# Minibinder variants against a bacterial short-chain dehydrogenase/reductase

The target was a bacterial short-chain dehydrogenase/reductase (SDR).

Target sequence: MATYLITGTNRGIGYEYCRQLKERGDTVIAVCRTASEELKQLGVRVEEGIDITSDASVADLCDRLGDSAIDVLINNAGIVKRVTLEDLNFDSIREQFEVNTLGALRVTHALLPNLKAGSKIALMTSRMGSIADNTSGSSYGYRMSKVALSMAGKSLSLDLKPREIAVAILHPGLVQTRMTNFTSGGITPEESVQGLLKRIDELTLENTGTFWHANGEVLPW

Starting binder sequence: SKAERVFKRIEDLLEEAEKEEDPSKIEKIIEKIFMVIEKNPKIIEKNMDISEVLIKRLLEIAANKLPGDGDLFQFIVEFVNYIEEDYQ

A model of the two together, with the target as the first chain:
Amino acid sequence: MATYLITGTNRGIGYEYCRQLKERGDTVIAVCRTASEELKQLGVRVEEGIDITSDASVADLCDRLGDSAIDVLINNAGIVKRVTLEDLNFDSIREQFEVNTLGALRVTHALLPNLKAGSKIALMTSRMGSIADNTSGSSYGYRMSKVALSMAGKSLSLDLKPREIAVAILHPGLVQTRMTNFTSGGITPEESVQGLLKRIDELTLENTGTFWHANGEVLPW
Amino acid sequence: SKAERVFKRIEDLLEEAEKEEDPSKIEKIIEKIFMVIEKNPKIIEKNMDISEVLIKRLLEIAANKLPGDGDLFQFIVEFVNYIEEDYQ
Repeated sequence: MATYLITGTNRGIGYEYCRQLKERGDTVIAVCRTASEELKQLGVRVEEGIDITSDASVADLCDRLGDSAIDVLINNAGIVKRVTLEDLNFDSIREQFEVNTLGALRVTHALLPNLKAGSKIALMTSRMGSIADNTSGSSYGYRMSKVALSMAGKSLSLDLKPREIAVAILHPGLVQTRMTNFTSGGITPEESVQGLLKRIDELTLENTGTFWHANGEVLPW
Repeated sequence: SKAERVFKRIEDLLEEAEKEEDPSKIEKIIEKIFMVIEKNPKIIEKNMDISEVLIKRLLEIAANKLPGDGDLFQFIVEFVNYIEEDYQ
């Protein structure tokens, strides 16, 4: 039994993390801005009112946690917006960087006192942030925010290794839900989280700082 | 109304993409559709029954006419999942 703290938990991947972890007997601390009815009904500890882009809000989260030990921190909160060269919206780029990159790093930094030797950090990034895999261009804000998060994850893995804290940098796969479930080649949120949890369960100091697909493939940077 | 104009614009672009066979031209049309969606988020959210039908057509075009291992398809799926899931 381990204690997991997860951001971005109302629906989708974050909610499914909470559901599967509770089902297998782990302790879950779900962090969100406003708790959904589904999350409330799940019966896990919910810390709502937390904006990961705000130092004051994250400090409040730390106060609520006190000295509680966290075995696994999953940074899952994020936003997705399209920014093209033809409509180059710098405010959107800044917003995506603030949430997807700085938000994850802010939470991680603030919660370091709650992590111990053997603790793990997972960062939910995307293959959209892979430089090597970028074949279509465009999507400046999202791609830039996710590659920046992947770089932060790599640096965290090196800096935290002396503390015996391992870091996984994770892409959930082509996750298809109700609106997107019409084609082959995708996976359900349930299948994605099964794979993601396997990557986290198998995370060690020997494989820290690896960019994984949920299915176990190592992705290119 | 503004909503009617937004959905008509998306429908016209979808029809254009459905007739087109060149994947690079289809990608450009899909980019225009996303631009309309991103500039009108309240209209899309307030009219999800209509929006869902049009987004499904967009996804079908992408799935049938774009390279299935391409990163544009990955982004389209991630974007649609995000707007469906009410970002947390």

Every structure and binding outcome described here was computed, and none was measured.

1. Q88S, at the binder's C-terminus, left predicted binding about the same. The glutamine had rested against target G8, N10 and R11, whereas the shorter serine made no lasting contact. Elsewhere, binder E38 came to touch target K81. The terminal contacts appeared dispensable, and the starting design remained the baseline.

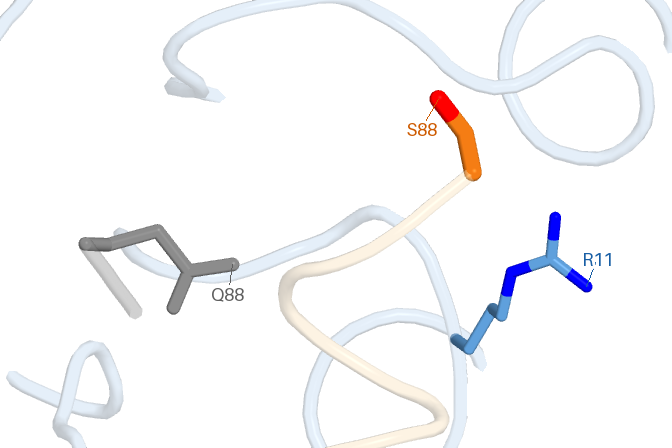
Q88S near target R11, with the old binder overlaid on the new pose, the old side chain in gray, the new one in orange and the target residue in blue. Here and below, any dashes link polar atoms that lie close in one sampled model; the description keeps to bonds found in a majority of the models.

2. D71Y, in helix 5, made predicted binding far weaker. The aspartate had formed a salt bridge with target R143 and hydrogen bonds to the side chains and backbone of target T135 and S136. The mutant could not be placed reliably on the target, probably because a bulky, neutral ring could not replace a small carboxylate in this polar network. D71 was retained.

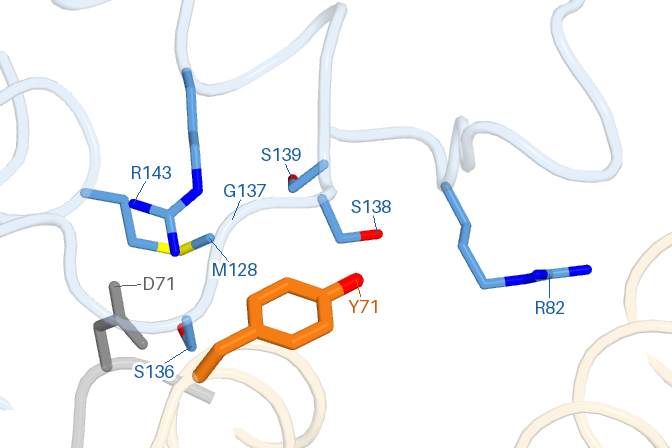
D71Y with target residues including M128, S136, S139 and R143.

3. With E38F in helix 2, predicted affinity fell sharply. The glutamate had lain against target R82 and hydrogen-bonded to its backbone, while the mutant gave no dependable binding arrangement. A phenylalanine side chain cannot make that bond, and its bulk may also have fitted poorly. The substitution was dropped.

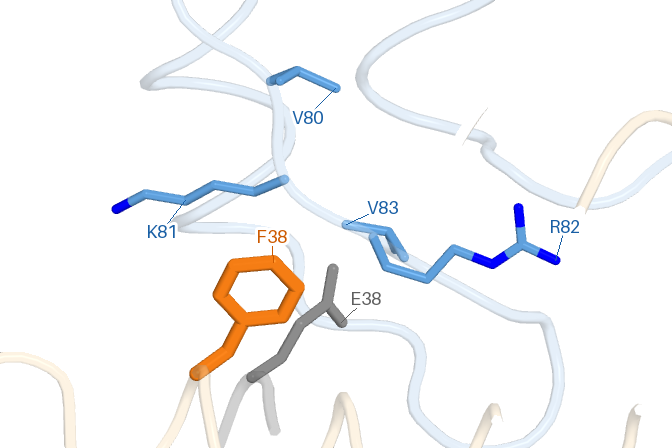
E38F beside target V80, K81, R82 and V83.

4. E27K, also in helix 2, strengthened the modelled interaction. Neither residue contacted the target consistently, so any effect was probably indirect, perhaps through the change in charge. Target R178 gained a salt bridge with binder D49 and a contact with binder M48, but lost its salt bridge with binder E84. Binder F73 reached target F182, and binder E31 no longer sat near the like charge of target E86. This mutant became the baseline.

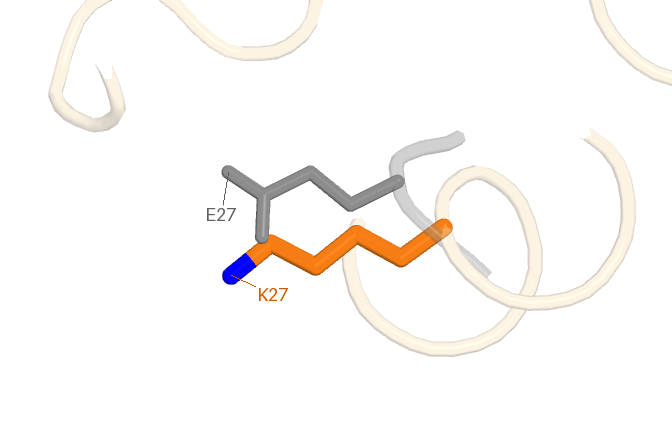
E27K, with no target residue near enough to be shown.

5. Predicted affinity rose with D69E, in the loop before helix 5. The aspartate had simply touched target S136, whereas the glutamate hydrogen-bonded to it. The extra methylene plausibly gave the same charged group the reach to form that bond. The substitution joined E27K in the baseline.

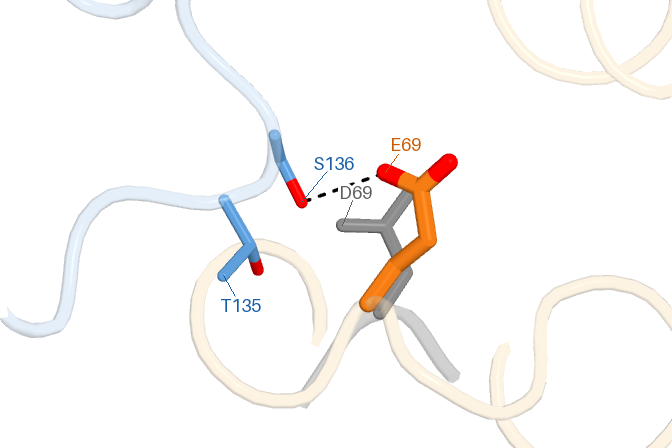
D69E next to target T135 and S136.

6. M35R, in helix 2, made little difference to predicted binding. The methionine had leaned on target R82, and the arginine only grazed target D87. Binder E31 also lost its contact with target T84, and binder Q74 its hydrogen bond to the backbone of target G173. These losses apparently cost little, but the baseline kept M35.

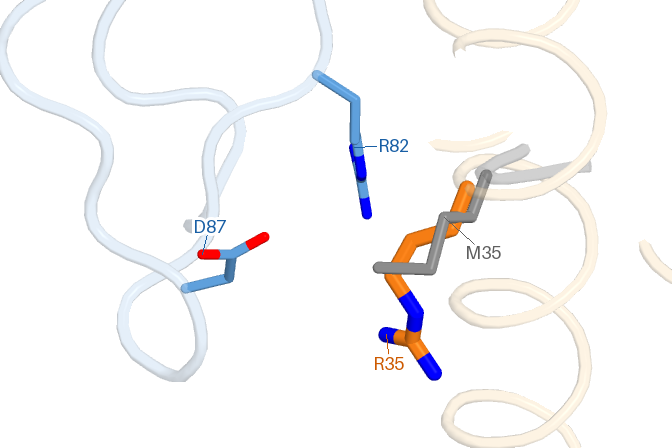
M35R with target R82 and D87.

7. After E85D, near the end of helix 5, predicted affinity held steady. Both acids sat against target R11, suggesting that either length could serve there. Meanwhile, target F182 exchanged a contact with binder F73 for one with binder K56. The substitution was not carried forward.

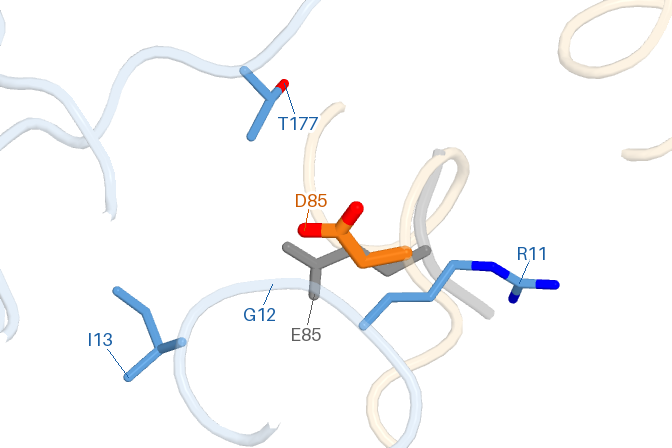
E85D among target R11, G12, I13 and T177.

8. V80H, in the binder's helix 5, made the modelled interaction much weaker. The valine had nestled against target M179 and T180. The histidine only brushed target T177 and T180, and the binder shifted, with its I44 leaving target M179 and its M48 leaving target R178. A larger, polar ring probably fitted badly where a compact hydrophobic group had sat. The baseline was unchanged.

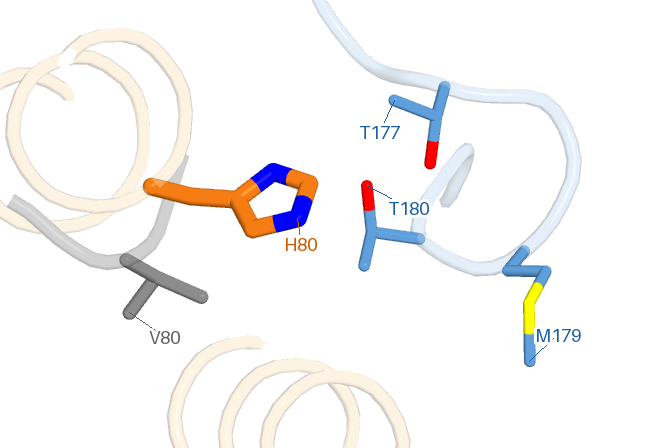
Binder V80H facing target T177, M179 and T180.

9. Predicted binding was weaker with F75Q in helix 5. The phenylalanine had fitted among target V80, M128, S139 and Y142. The glutamine still touched M128 and S139 and formed hydrogen bonds to target R82 and S139, but no longer reached V80 or Y142. Binder D71 also lost a hydrogen bond to target T135. The new polar contacts seemingly could not make up for the aromatic packing, and F75 stayed.

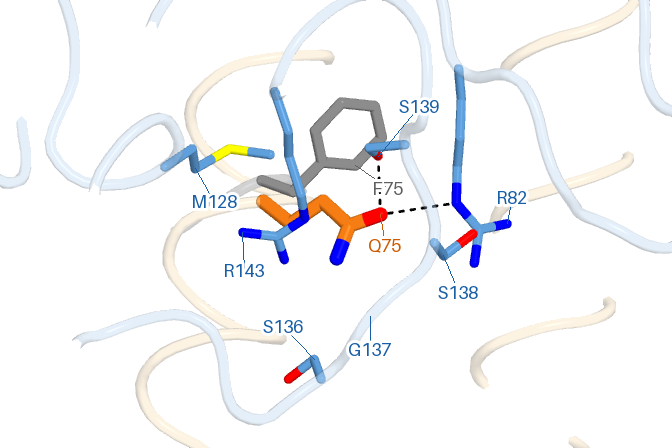
F75Q with target residues including R82, M128, S139 and R143.

10. E52D, in helix 4, lowered predicted affinity. Both acids formed a salt bridge with target R178, but only the glutamate also hydrogen-bonded to target N181. The salt bridge from binder D49 to target R178 disappeared too, as did contacts from binder I44 and F73 to target M179 and F182, respectively. Reach appeared to matter as well as charge, and the baseline kept E52.

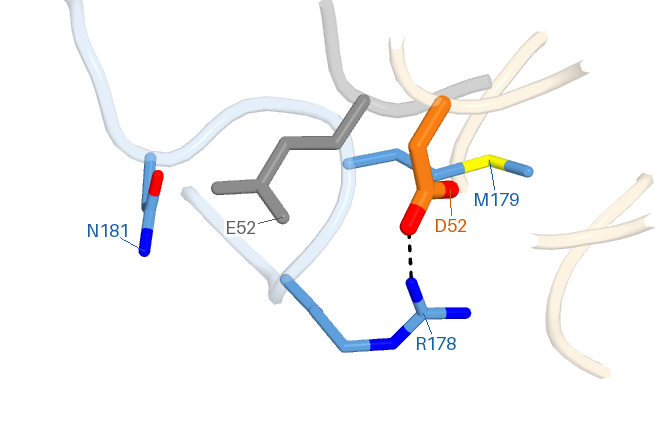
E52D beside target R178, M179 and N181.

11. The modelled interaction got stronger with D86E in the binder's helix 5. Neither side chain made a persistent contact with the target, so the contacts did not explain the gain. Glutamate generally suits a helix better than aspartate does, which may have helped. The substitution was added to the baseline.

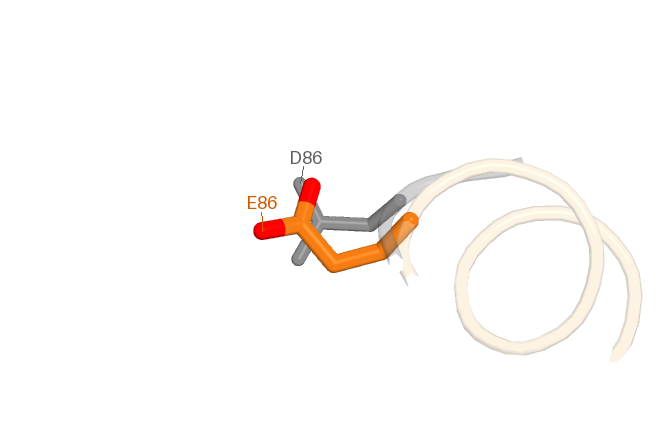
Binder D86E, with no target residue within drawing distance.

12. V80F, in the binder's helix 5, weakened predicted binding. The phenylalanine kept the valine's contact with target M179 but lost the one with target T180, and binder I83 replaced binder I44 against M179. The penalty was smaller than with histidine. Together, the two mutants suggested that a ring was too bulky here and that polarity added to the cost. The valine was kept.

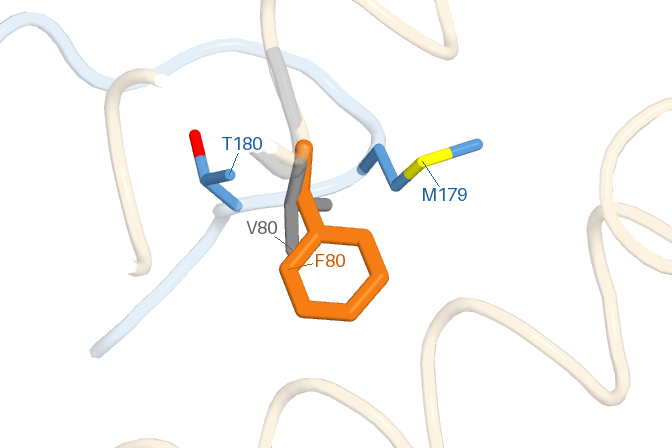
Binder V80F with target M179 and T180.

13. Predicted affinity fell with E84R in helix 5. The glutamate had hydrogen-bonded to target T177 and to the backbone of target M179, while also resting against M179. The arginine lost these contacts and brought a positive charge near target R11, from which binder Q88 detached. Lost bonds and repulsion likely outweighed the new contacts of binder Y87 with target R33, I79 and V99. The mutant was set aside.

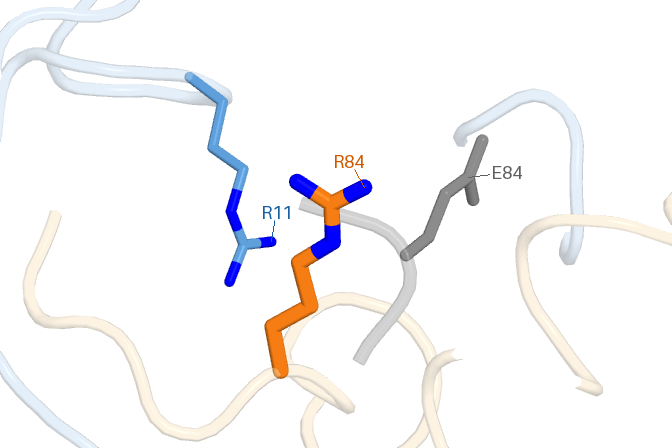
E84R near target R11, with the old binder overlaid on the new pose.

14. F79Y, in helix 5, left the modelled interaction essentially unchanged. The tyrosine preserved the ring's contact with target V80 and extended to target K81 and R82. Among other changes, however, binder E38 lost its hydrogen bond to the R82 backbone. Gains and losses may have cancelled, and F79 remained in the baseline.

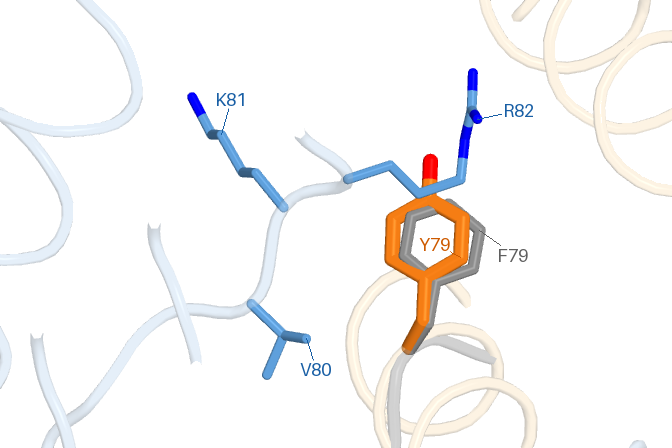
F79Y alongside target V80, K81 and R82.

15. With E45V in helix 3, predicted binding was stronger. Both residues made only glancing contact with target M179, and binder Q88 lost a hydrogen bond to target R11, so the contacts offered no clear reason. Removing a charge near the hydrophobic methionine may have been favorable. The substitution was kept.

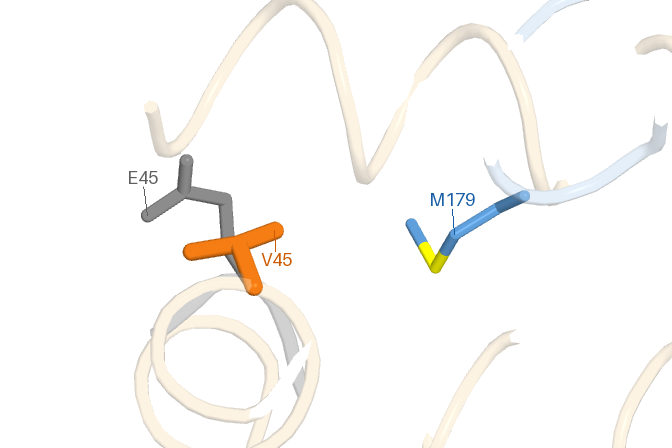
E45V near target M179.

The best design combined E27K, E45V, D69E and D86E, and its predicted binding was far stronger than that of the starting design.

Final binder sequence: SKAERVFKRIEDLLEEAEKEEDPSKIKKIIEKIFMVIEKNPKIIVKNMDISEVLIKRLLEIAANKLPGEGDLFQFIVEFVNYIEEEYQ

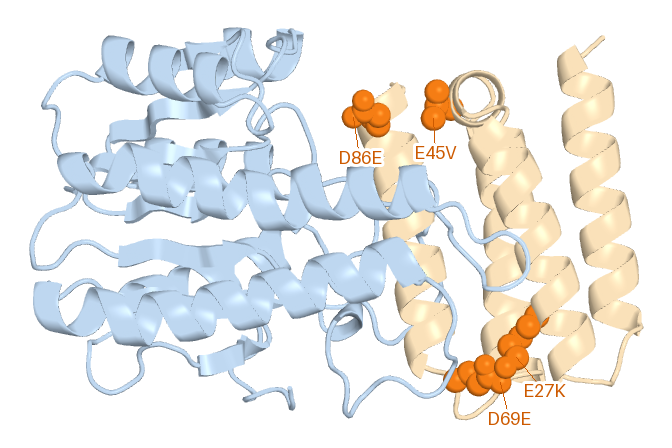
The final complex, with the target in pale blue, the binder in pale orange and the side chains that differ from the start as orange spheres.

Overall, the predictions favored an interface carried by the binder's helix 5. Its key polar positions were a small acid at 71, facing target T135, S136 and R143, and a glutamate at 84, facing target T177 and M179. Packing favored an aromatic ring at binder position 75, against target V80, M128 and Y142, and a compact hydrophobic residue at binder position 80, against target M179 and T180. Binder E78 and N81 supplied further hydrogen bonds but were never varied. Outside this helix, glutamate was preferred at binder positions 38, 52 and 69, facing target R82, R178 and S136, respectively.

Away from the main contacts, the predictions favored binder K27, V45 and E86 for less certain reasons, while binder positions 35, 79, 85 and 88 each tolerated the one alternative tried. The binder changes they disfavored were bulky rings at 38, 71 or 80, a polar amide at 75, a shorter acid at 52 and a positive charge at 84.